The target was the HTH-type transcriptional repressor CarH from Desulfovibrionaceae.

Target sequence: MTDAPRSKTWKIGQIAELVGLKPFVLRYWETEFPQLAPIRTPKGQRVYTEEHLRLIRIIQRCMHEEGMTLEGTRRRLAEGERRDALKTMVERELLSIRSLLDPEDAP

Starting nanobody, numbered sequentially along the chain: EVQLVESGGGLVQPGRSLTLSCAASGSGSGINSMGWYRQAPGKQRELVAAIIGEVTYYADSVKGRFTISRDNAKNSIYLQMNSLRPEDTALYYCARLNIFSNEADYWGQGTQVTVSS

This is the structural model for those sequences.
């Protein structure tokens, strides 16, 4: 008897420990990276998602491993969001076009 | 190179107050991300208070009693310590924090605070 997995969420202390940072450092990052804004539970508690964890890991890599500036890191995140959105849009268009066209060998 | 100089430590009775100061100087000596650590004999150094931008942090053991502040005109930070207890006895260090890790980049030499009858 196993329910389907629910999306994992964390309070700030839990996700901070997961990524090896103090919670107040993440609170500061929220002021600099709008994508890290937590969601609220029905009781109004602030929680973080797996997407937030992925973004935190990207920020850590950019700044710690690649030595990027805060602004450069912001730009990288914005470019990634655009790239993901564009990829989704292109995939939808390719699927739509595929239903109308037959793949042929290239000459 | 960044230099951090603490002052304001001393011997005080329990329940009294002290203000610690930390002046930063040298090339690249901005004080946007700063913290106060302390180390009691036989214990590991612990972060007591921090200020990064407008965000502050306090360890649970000092919350409500200690206040960190920044004065950009003097390129200094302060730790106001009220209602001091014997367990606050420690060597207090000023440090500049790396906002992308839990590590400090620069340390002062420390100032001793002793709280005893």

All structures and outcomes were computed by a predictive model, and nothing was measured in a laboratory.

## Mutant 1: S101D/N102R

The CDR3 mutations S101D/N102R greatly reduced predicted binding relative to the starting design. Binder Ser101 had only grazed target Leu21, whereas Asn102 had hydrogen-bonded to the backbone of target Gly20 and Lys22 and rested against Leu21 and Lys22. The mutant could not be placed reliably on the target, and the starting design remained the running best.

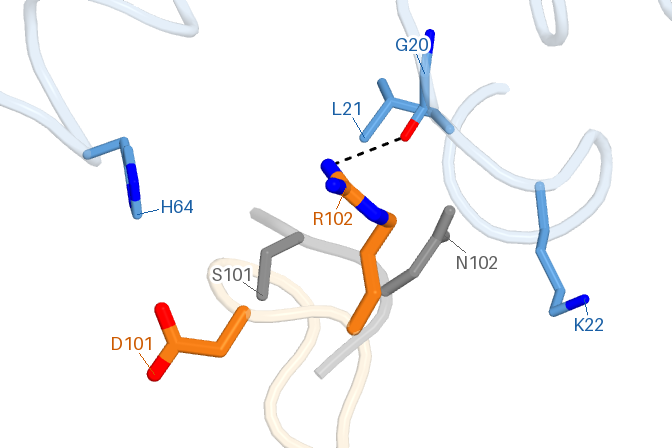
S101D/N102R near target Gly20, Leu21, Lys22 and His64, with old side chains in gray, new ones in orange and target residues in blue. The close-ups each come from a single predicted structure, whose polar contacts are dashed; the description keeps to bonds found in a majority of the models.

## Mutant 2: N102R

N102R alone also ranked far lower, so this mutation was sufficient for a large loss. No dependable binding mode emerged. Arginine probably could not reproduce the short asparagine's hydrogen bonds to the target loop, and it would bring a positive charge close to target Lys22.

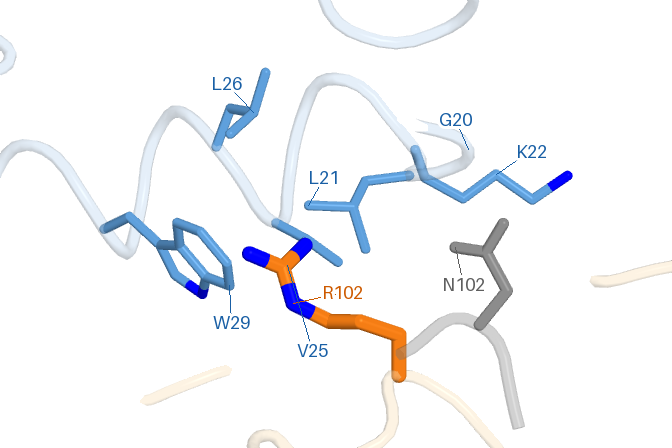
N102R laid onto the earlier design's pose, near target Gly20, Leu21, Lys22 and Val25.

## Mutant 3: S101T

S101T left predicted binding essentially unchanged and was not kept. The threonine brushed target His64 instead of Leu21, remaining at the margin of the interface. Elsewhere, binder Leu97 lost its contact with target Phe24.

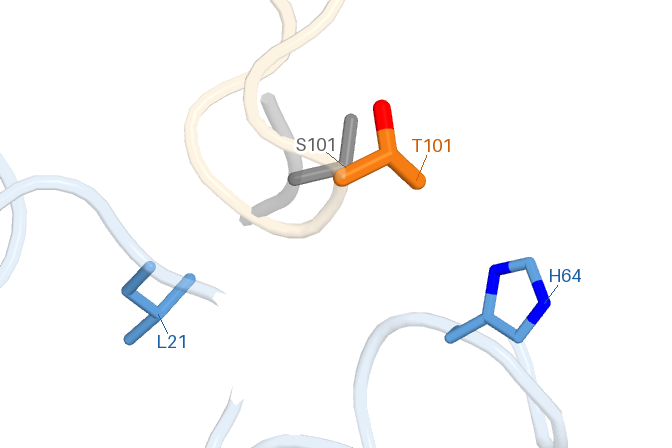
S101T with target Leu21 and His64.

## Mutant 4: T56I/I99L

Combining T56I in CDR2 with I99L in CDR3 gave a poorer predicted binder. Binder Thr56 had made no persistent contact, but Ile99 had lain against target Tyr28 and formed a backbone hydrogen bond to target Trp29. Leucine's different branching may have disturbed that fit, although the mutant's placement was uncertain and neither mutation was tested alone.

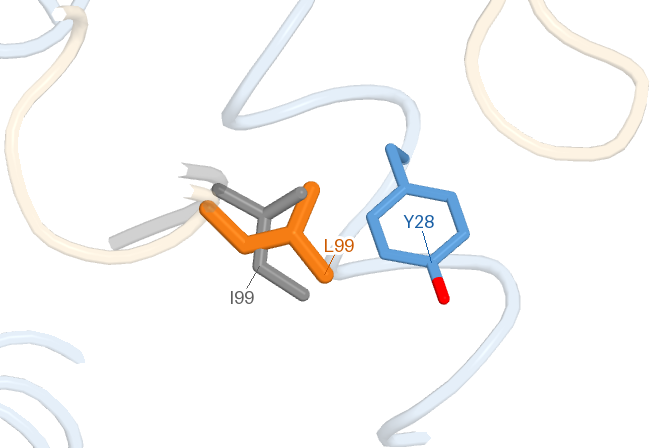
I99L beside target Tyr28.

## Mutant 5: F100M

With F100M in CDR3, the design ranked about level with the running best, which was retained. Methionine lay against target Met63 as phenylalanine had, suggesting that this hydrophobic contact did not require a ring. Binder Thr56 also gained a backbone hydrogen bond to target Arg27, with no evident benefit.

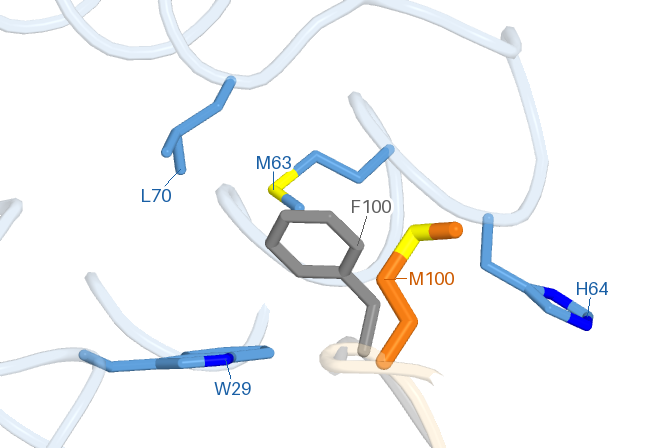
F100M among target Trp29, Met63, His64 and Leu70.

## Mutant 6: N32Y/L97I

The N32Y/L97I mutant was far less likely to bind, by the model. Asn32 in CDR1 had made only glancing contact with target Tyr28, while Leu97 in CDR3 had packed against target Phe24. A bulky tyrosine might have crowded the target helix, but without a reliable structure this mutant could not show which mutation was responsible.

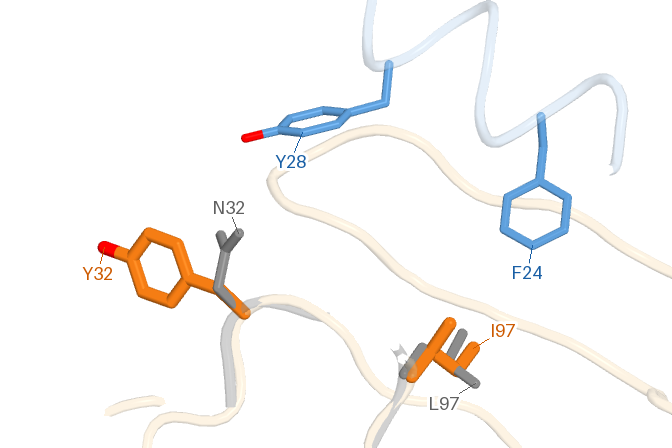
N32Y/L97I superimposed on the earlier design's pose, with target Phe24 and Tyr28.

## Mutant 7: N102K

N102K sharply reduced predicted binding. As with arginine, replacing the asparagine that had bonded to the backbone of target Gly20 and Lys22 left no well-defined complex. Long, positively charged side chains appeared poorly suited to this loop.

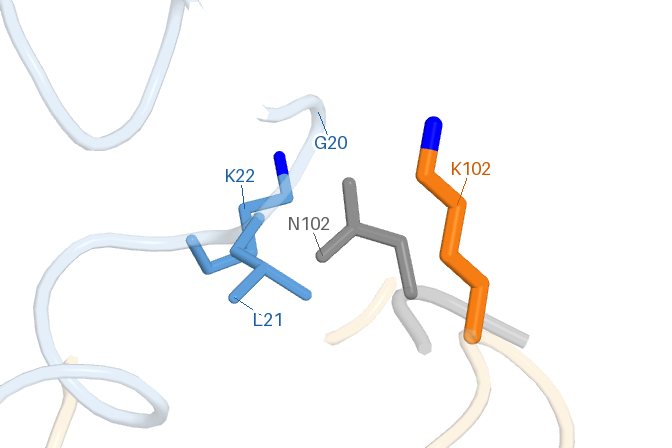
N102K beside target Gly20, Leu21 and Lys22.

## Mutant 8: F100M/N102S

F100M/N102S improved predicted binding and became the running best. Binder Met100 packed against target His64 as well as Met63. Ser102 kept the contact and backbone hydrogen bond with target Lys22, while giving up the asparagine's interactions with Gly20 and Leu21. Because F100M alone had been neutral, the gain probably depended on N102S, either by itself or together with Met100. A small hydroxyl side chain may satisfy the target backbone while letting CDR3 settle more comfortably.

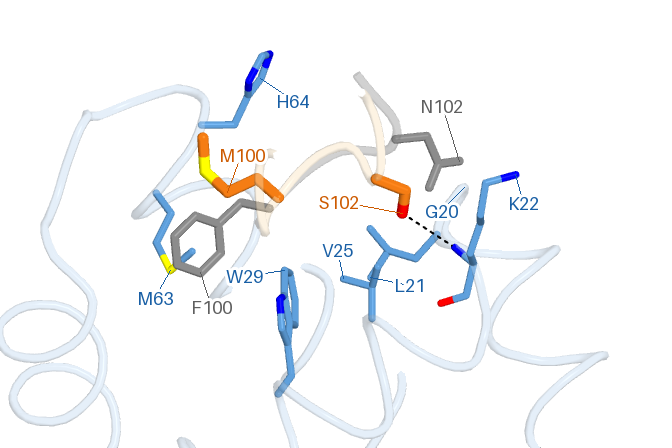
F100M/N102S with target Gly20, Leu21, Lys22, Met63 and His64.

## Mutant 9: S102T

S102T ranked lower than the new running best. Threonine retained a hydroxyl group, yet it lost the hydrogen bond and packing with target Lys22 and leaned on target Phe24 instead. Its extra methyl group may have prevented the orientation that serine adopted.

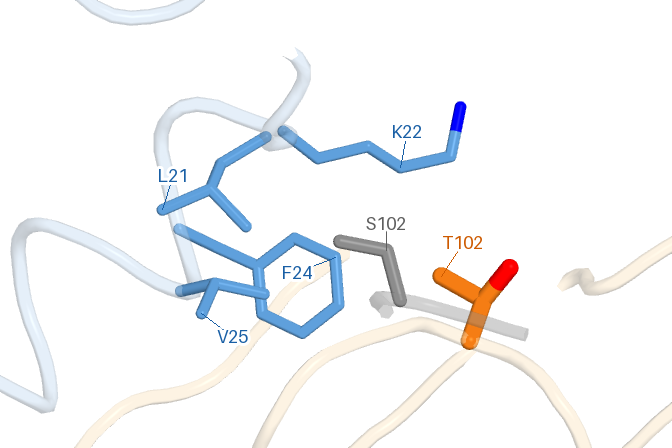
S102T among target Leu21, Lys22, Phe24 and Val25.

## Mutant 10: S102K

S102K produced a much poorer predicted binder. Once the serine that bonded to the backbone of target Lys22 was replaced, the model found no convincing arrangement of the two proteins. Excess length and charge repulsion were again plausible causes.

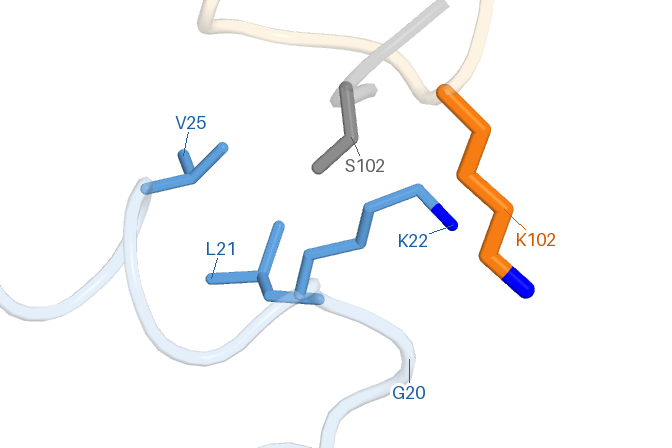
S102K laid onto the earlier design's pose, near target Gly20, Leu21, Lys22 and Val25.

## Mutant 11: S102D

Predicted binding was reduced by S102D. Aspartate formed a salt bridge with target Lys22 and packed against Lys22 and Val25, but the hydrogen bond to the target backbone disappeared. The charge pairing may not have repaid the cost of partly removing a carboxylate from water.

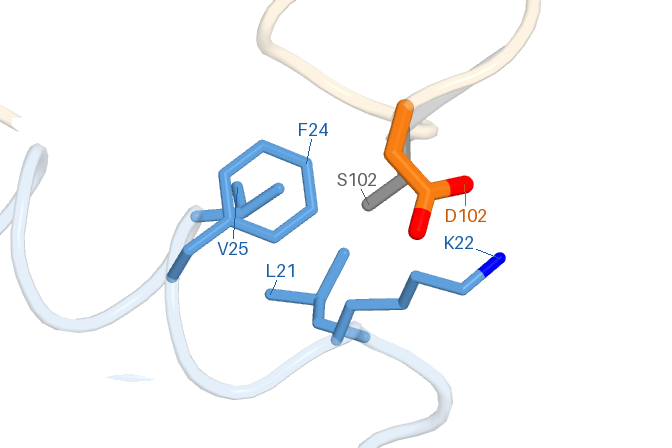
S102D with target Leu21, Lys22, Phe24 and Val25.

## Mutant 12: T56R

T56R made no appreciable difference to predicted binding and was not carried forward. In the running best, binder Thr56 had formed a backbone hydrogen bond to target Arg27, whereas the new arginine had no lasting contact. That bond therefore seemed to contribute little.

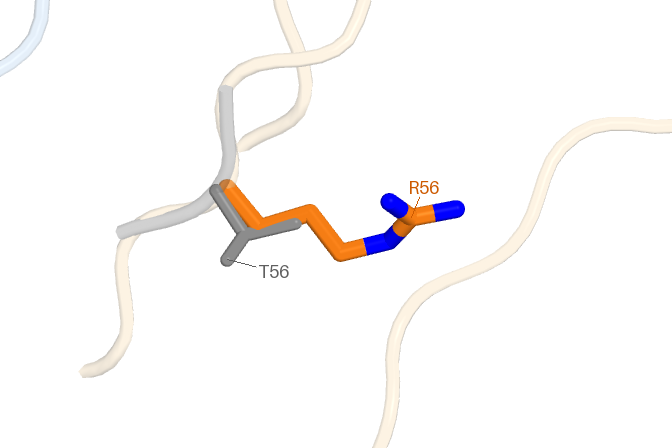
T56R, with no target residue close enough to be drawn.

## Mutant 13: S101T

S101T, now added to F100M/N102S, ranked higher and became the running best. Binder Ser101 had made no consistent contact in this background, and threonine only skimmed target Gly20 and Leu21. Such light contacts did not explain the gain. Since the same mutation had been neutral in the starting design, its effect appeared to depend on the neighboring CDR3 residues.

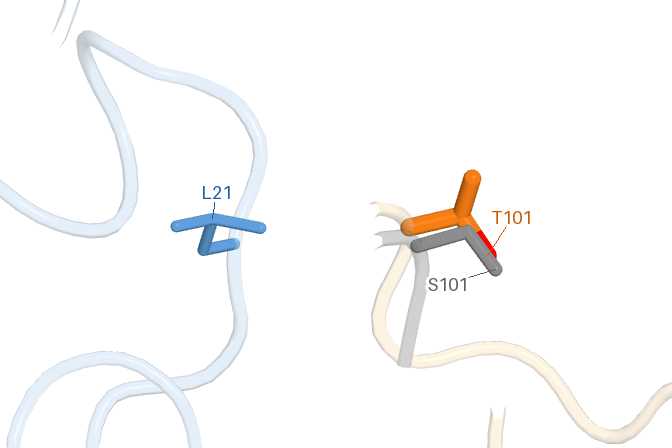
S101T beside target Leu21.

## Mutant 14: Y57W/E103M

Y57W in CDR2 together with E103M in CDR3 made the design less likely to bind, by the model. Tryptophan preserved the tyrosine's packing against target Phe24, and binder position 103 had no stable contact before or after. Binder Met100 gained contacts with target Trp29 and Gln60, but Ile52 parted from target Val25 and Ser102 lost its hydrogen bond to the backbone of target Lys22. These losses may have outweighed the added packing, though neither mutation could be singled out.

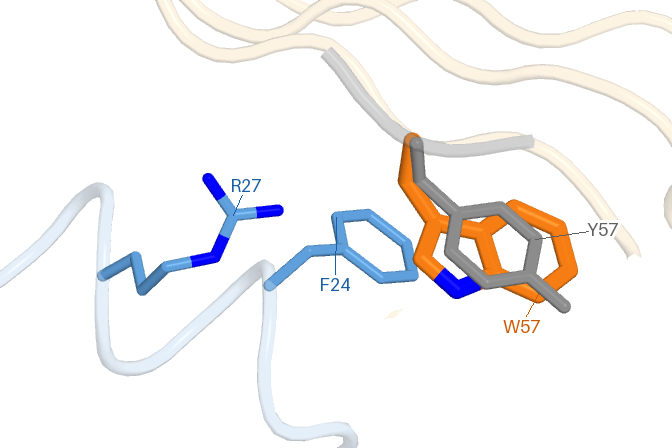
Y57W with target Phe24 and Arg27.

## Mutant 15: G53R/Y57S

The CDR2 pair G53R/Y57S ranked far lower. Binder Gly53 had sat just within reach of target Tyr28, and Tyr57 had rested against target Phe24. The mutant had no trustworthy docked position. Crowding by arginine, loss of the aromatic contact, or both could have accounted for the result.

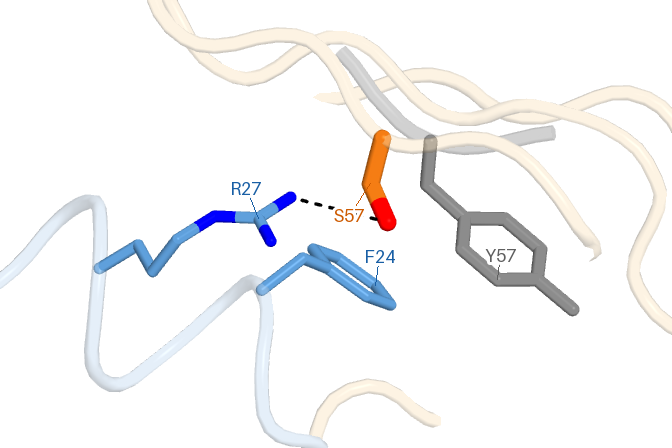
Y57S with target Phe24 and Arg27.

## Mutant 16: L97I

L97I gave a better predicted binder and joined F100M/S101T/N102S in the running best. Isoleucine packed against target Phe24 as leucine had, while binder Ile99 lost a contact with target Leu70. The contacts offered no clear reason for the gain, although branching nearer the backbone might have steadied CDR3. The result cast suspicion on N32Y in mutant 6, with the caveat that the backgrounds differed.

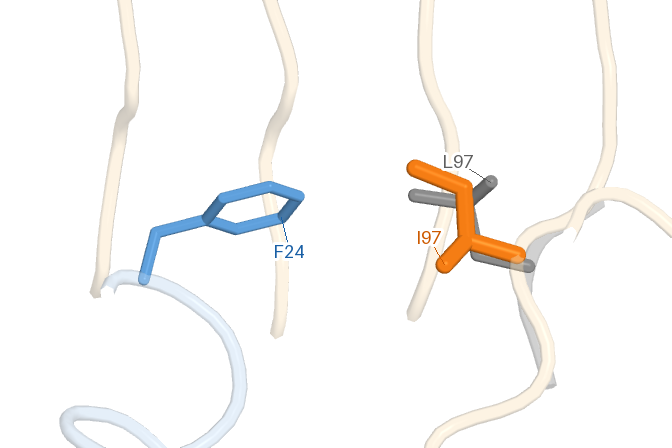
L97I beside target Phe24.

## Mutant 17: I99R

I99R reduced predicted binding. Arginine kept the packing against target Tyr28 and the backbone hydrogen bond to Trp29, and it added a hydrogen bond to Tyr28. However, binder Met100 lost contact with target His64. A long, charged side chain probably suited this aromatic surface less well than the compact, hydrophobic isoleucine.

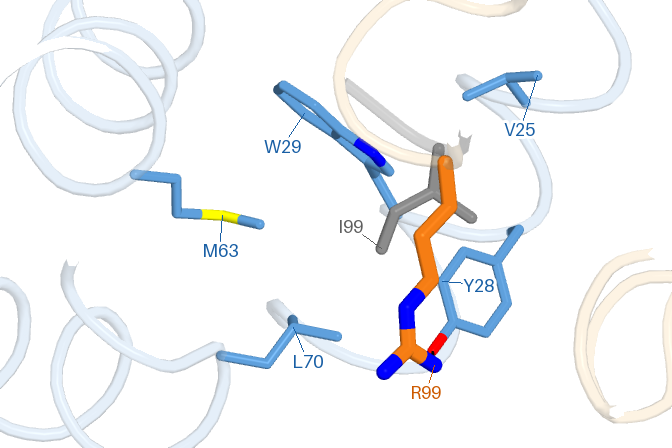
I99R among target Val25, Tyr28, Trp29, Met63 and Leu70.

## Mutant 18: M100H

The M100H mutant ranked below the running best. Histidine still met target Met63 but no longer packed against His64. A rigid, polar ring may have matched this patch less well than a hydrophobic side chain such as the flexible methionine.

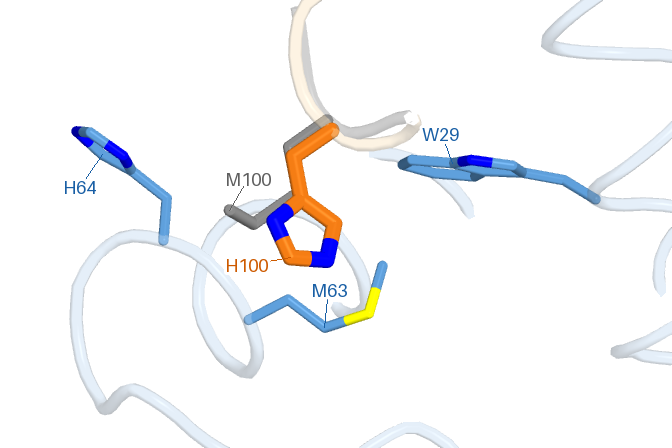
M100H with target Trp29, Met63 and His64.

## Mutant 19: S102D

S102D, repeated with Ile97 and Thr101 present in the binder, greatly reduced predicted binding. Aspartate retained the serine's packing against target Leu21, Lys22 and Val25 and its hydrogen bond to the Lys22 backbone, and it added a salt bridge to Lys22. Elsewhere, binder Ile52 lost contact with target Val25, and binder Ile97 with target Phe24. Accommodating the carboxylate may have cost more in lost hydration and hydrophobic packing than the salt bridge returned.

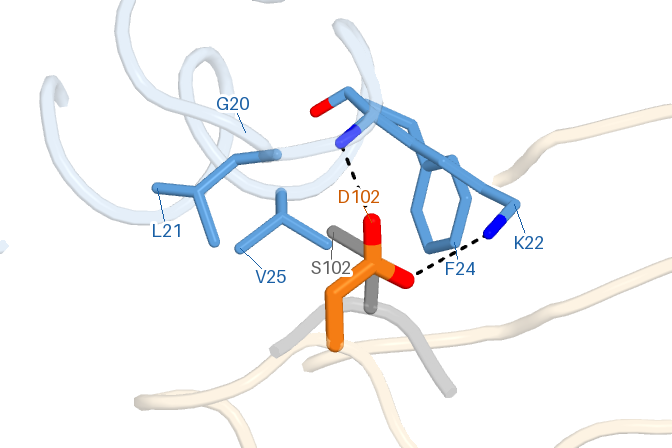
S102D with target Gly20, Leu21, Lys22, Phe24 and Val25.

## Final design and target preferences

The best design overall was mutant 16, carrying L97I/F100M/S101T/N102S. It ranked far higher than the starting nanobody, and its interface was predicted with moderate confidence.

Final sequence: EVQLVESGGGLVQPGRSLTLSCAASGSGSGINSMGWYRQAPGKQRELVAAIIGEVTYYADSVKGRFTISRDNAKNSIYLQMNSLRPEDTALYYCARINIMTSEADYWGQGTQVTVSS

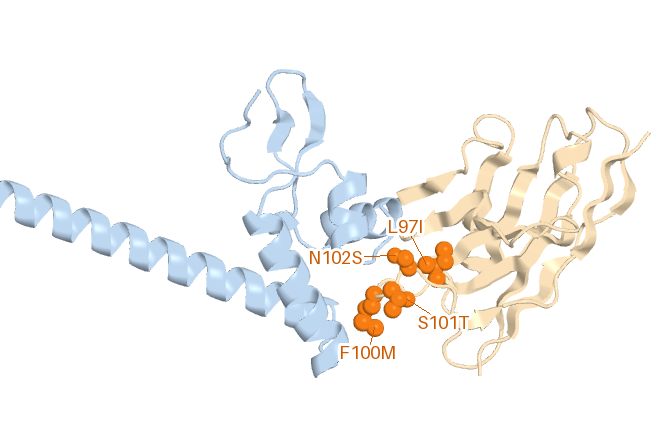
The whole final complex, with the target in pale blue, the binder in pale orange and side chains that differ from the start as orange spheres.

The predictions favored hydrophobic coverage of the target helix bearing Phe24 and Tyr28. Binder Leu47, Ala50, Ile52, Tyr57 and Ile97 surrounded target Phe24, while binder Ile52, Val55 and Ile99 met target Tyr28. Isoleucine was the preferred residue among those tried at binder positions 97 and 99, whereas positions 47, 50, 52 and 55 were never varied. Around this core, the model favored a hydrophobic side chain such as methionine at binder position 100, against target Met63 and His64, and a small, uncharged serine at 102, hydrogen-bonded to the backbone of target Lys22. Threonine at binder position 101 helped only once Met100 and Ser102 were in place.

The predictions most strongly disfavored arginine or lysine at binder position 102. They also disfavored aspartate or threonine there, arginine at 99 and histidine at 100. Double mutants that replaced binder Tyr57 or put bulky residues at 32 or 53 ranked lower as well, although those effects were not isolated. An added salt bridge or hydrogen bond did not improve predicted binding when it came at the expense of existing contacts.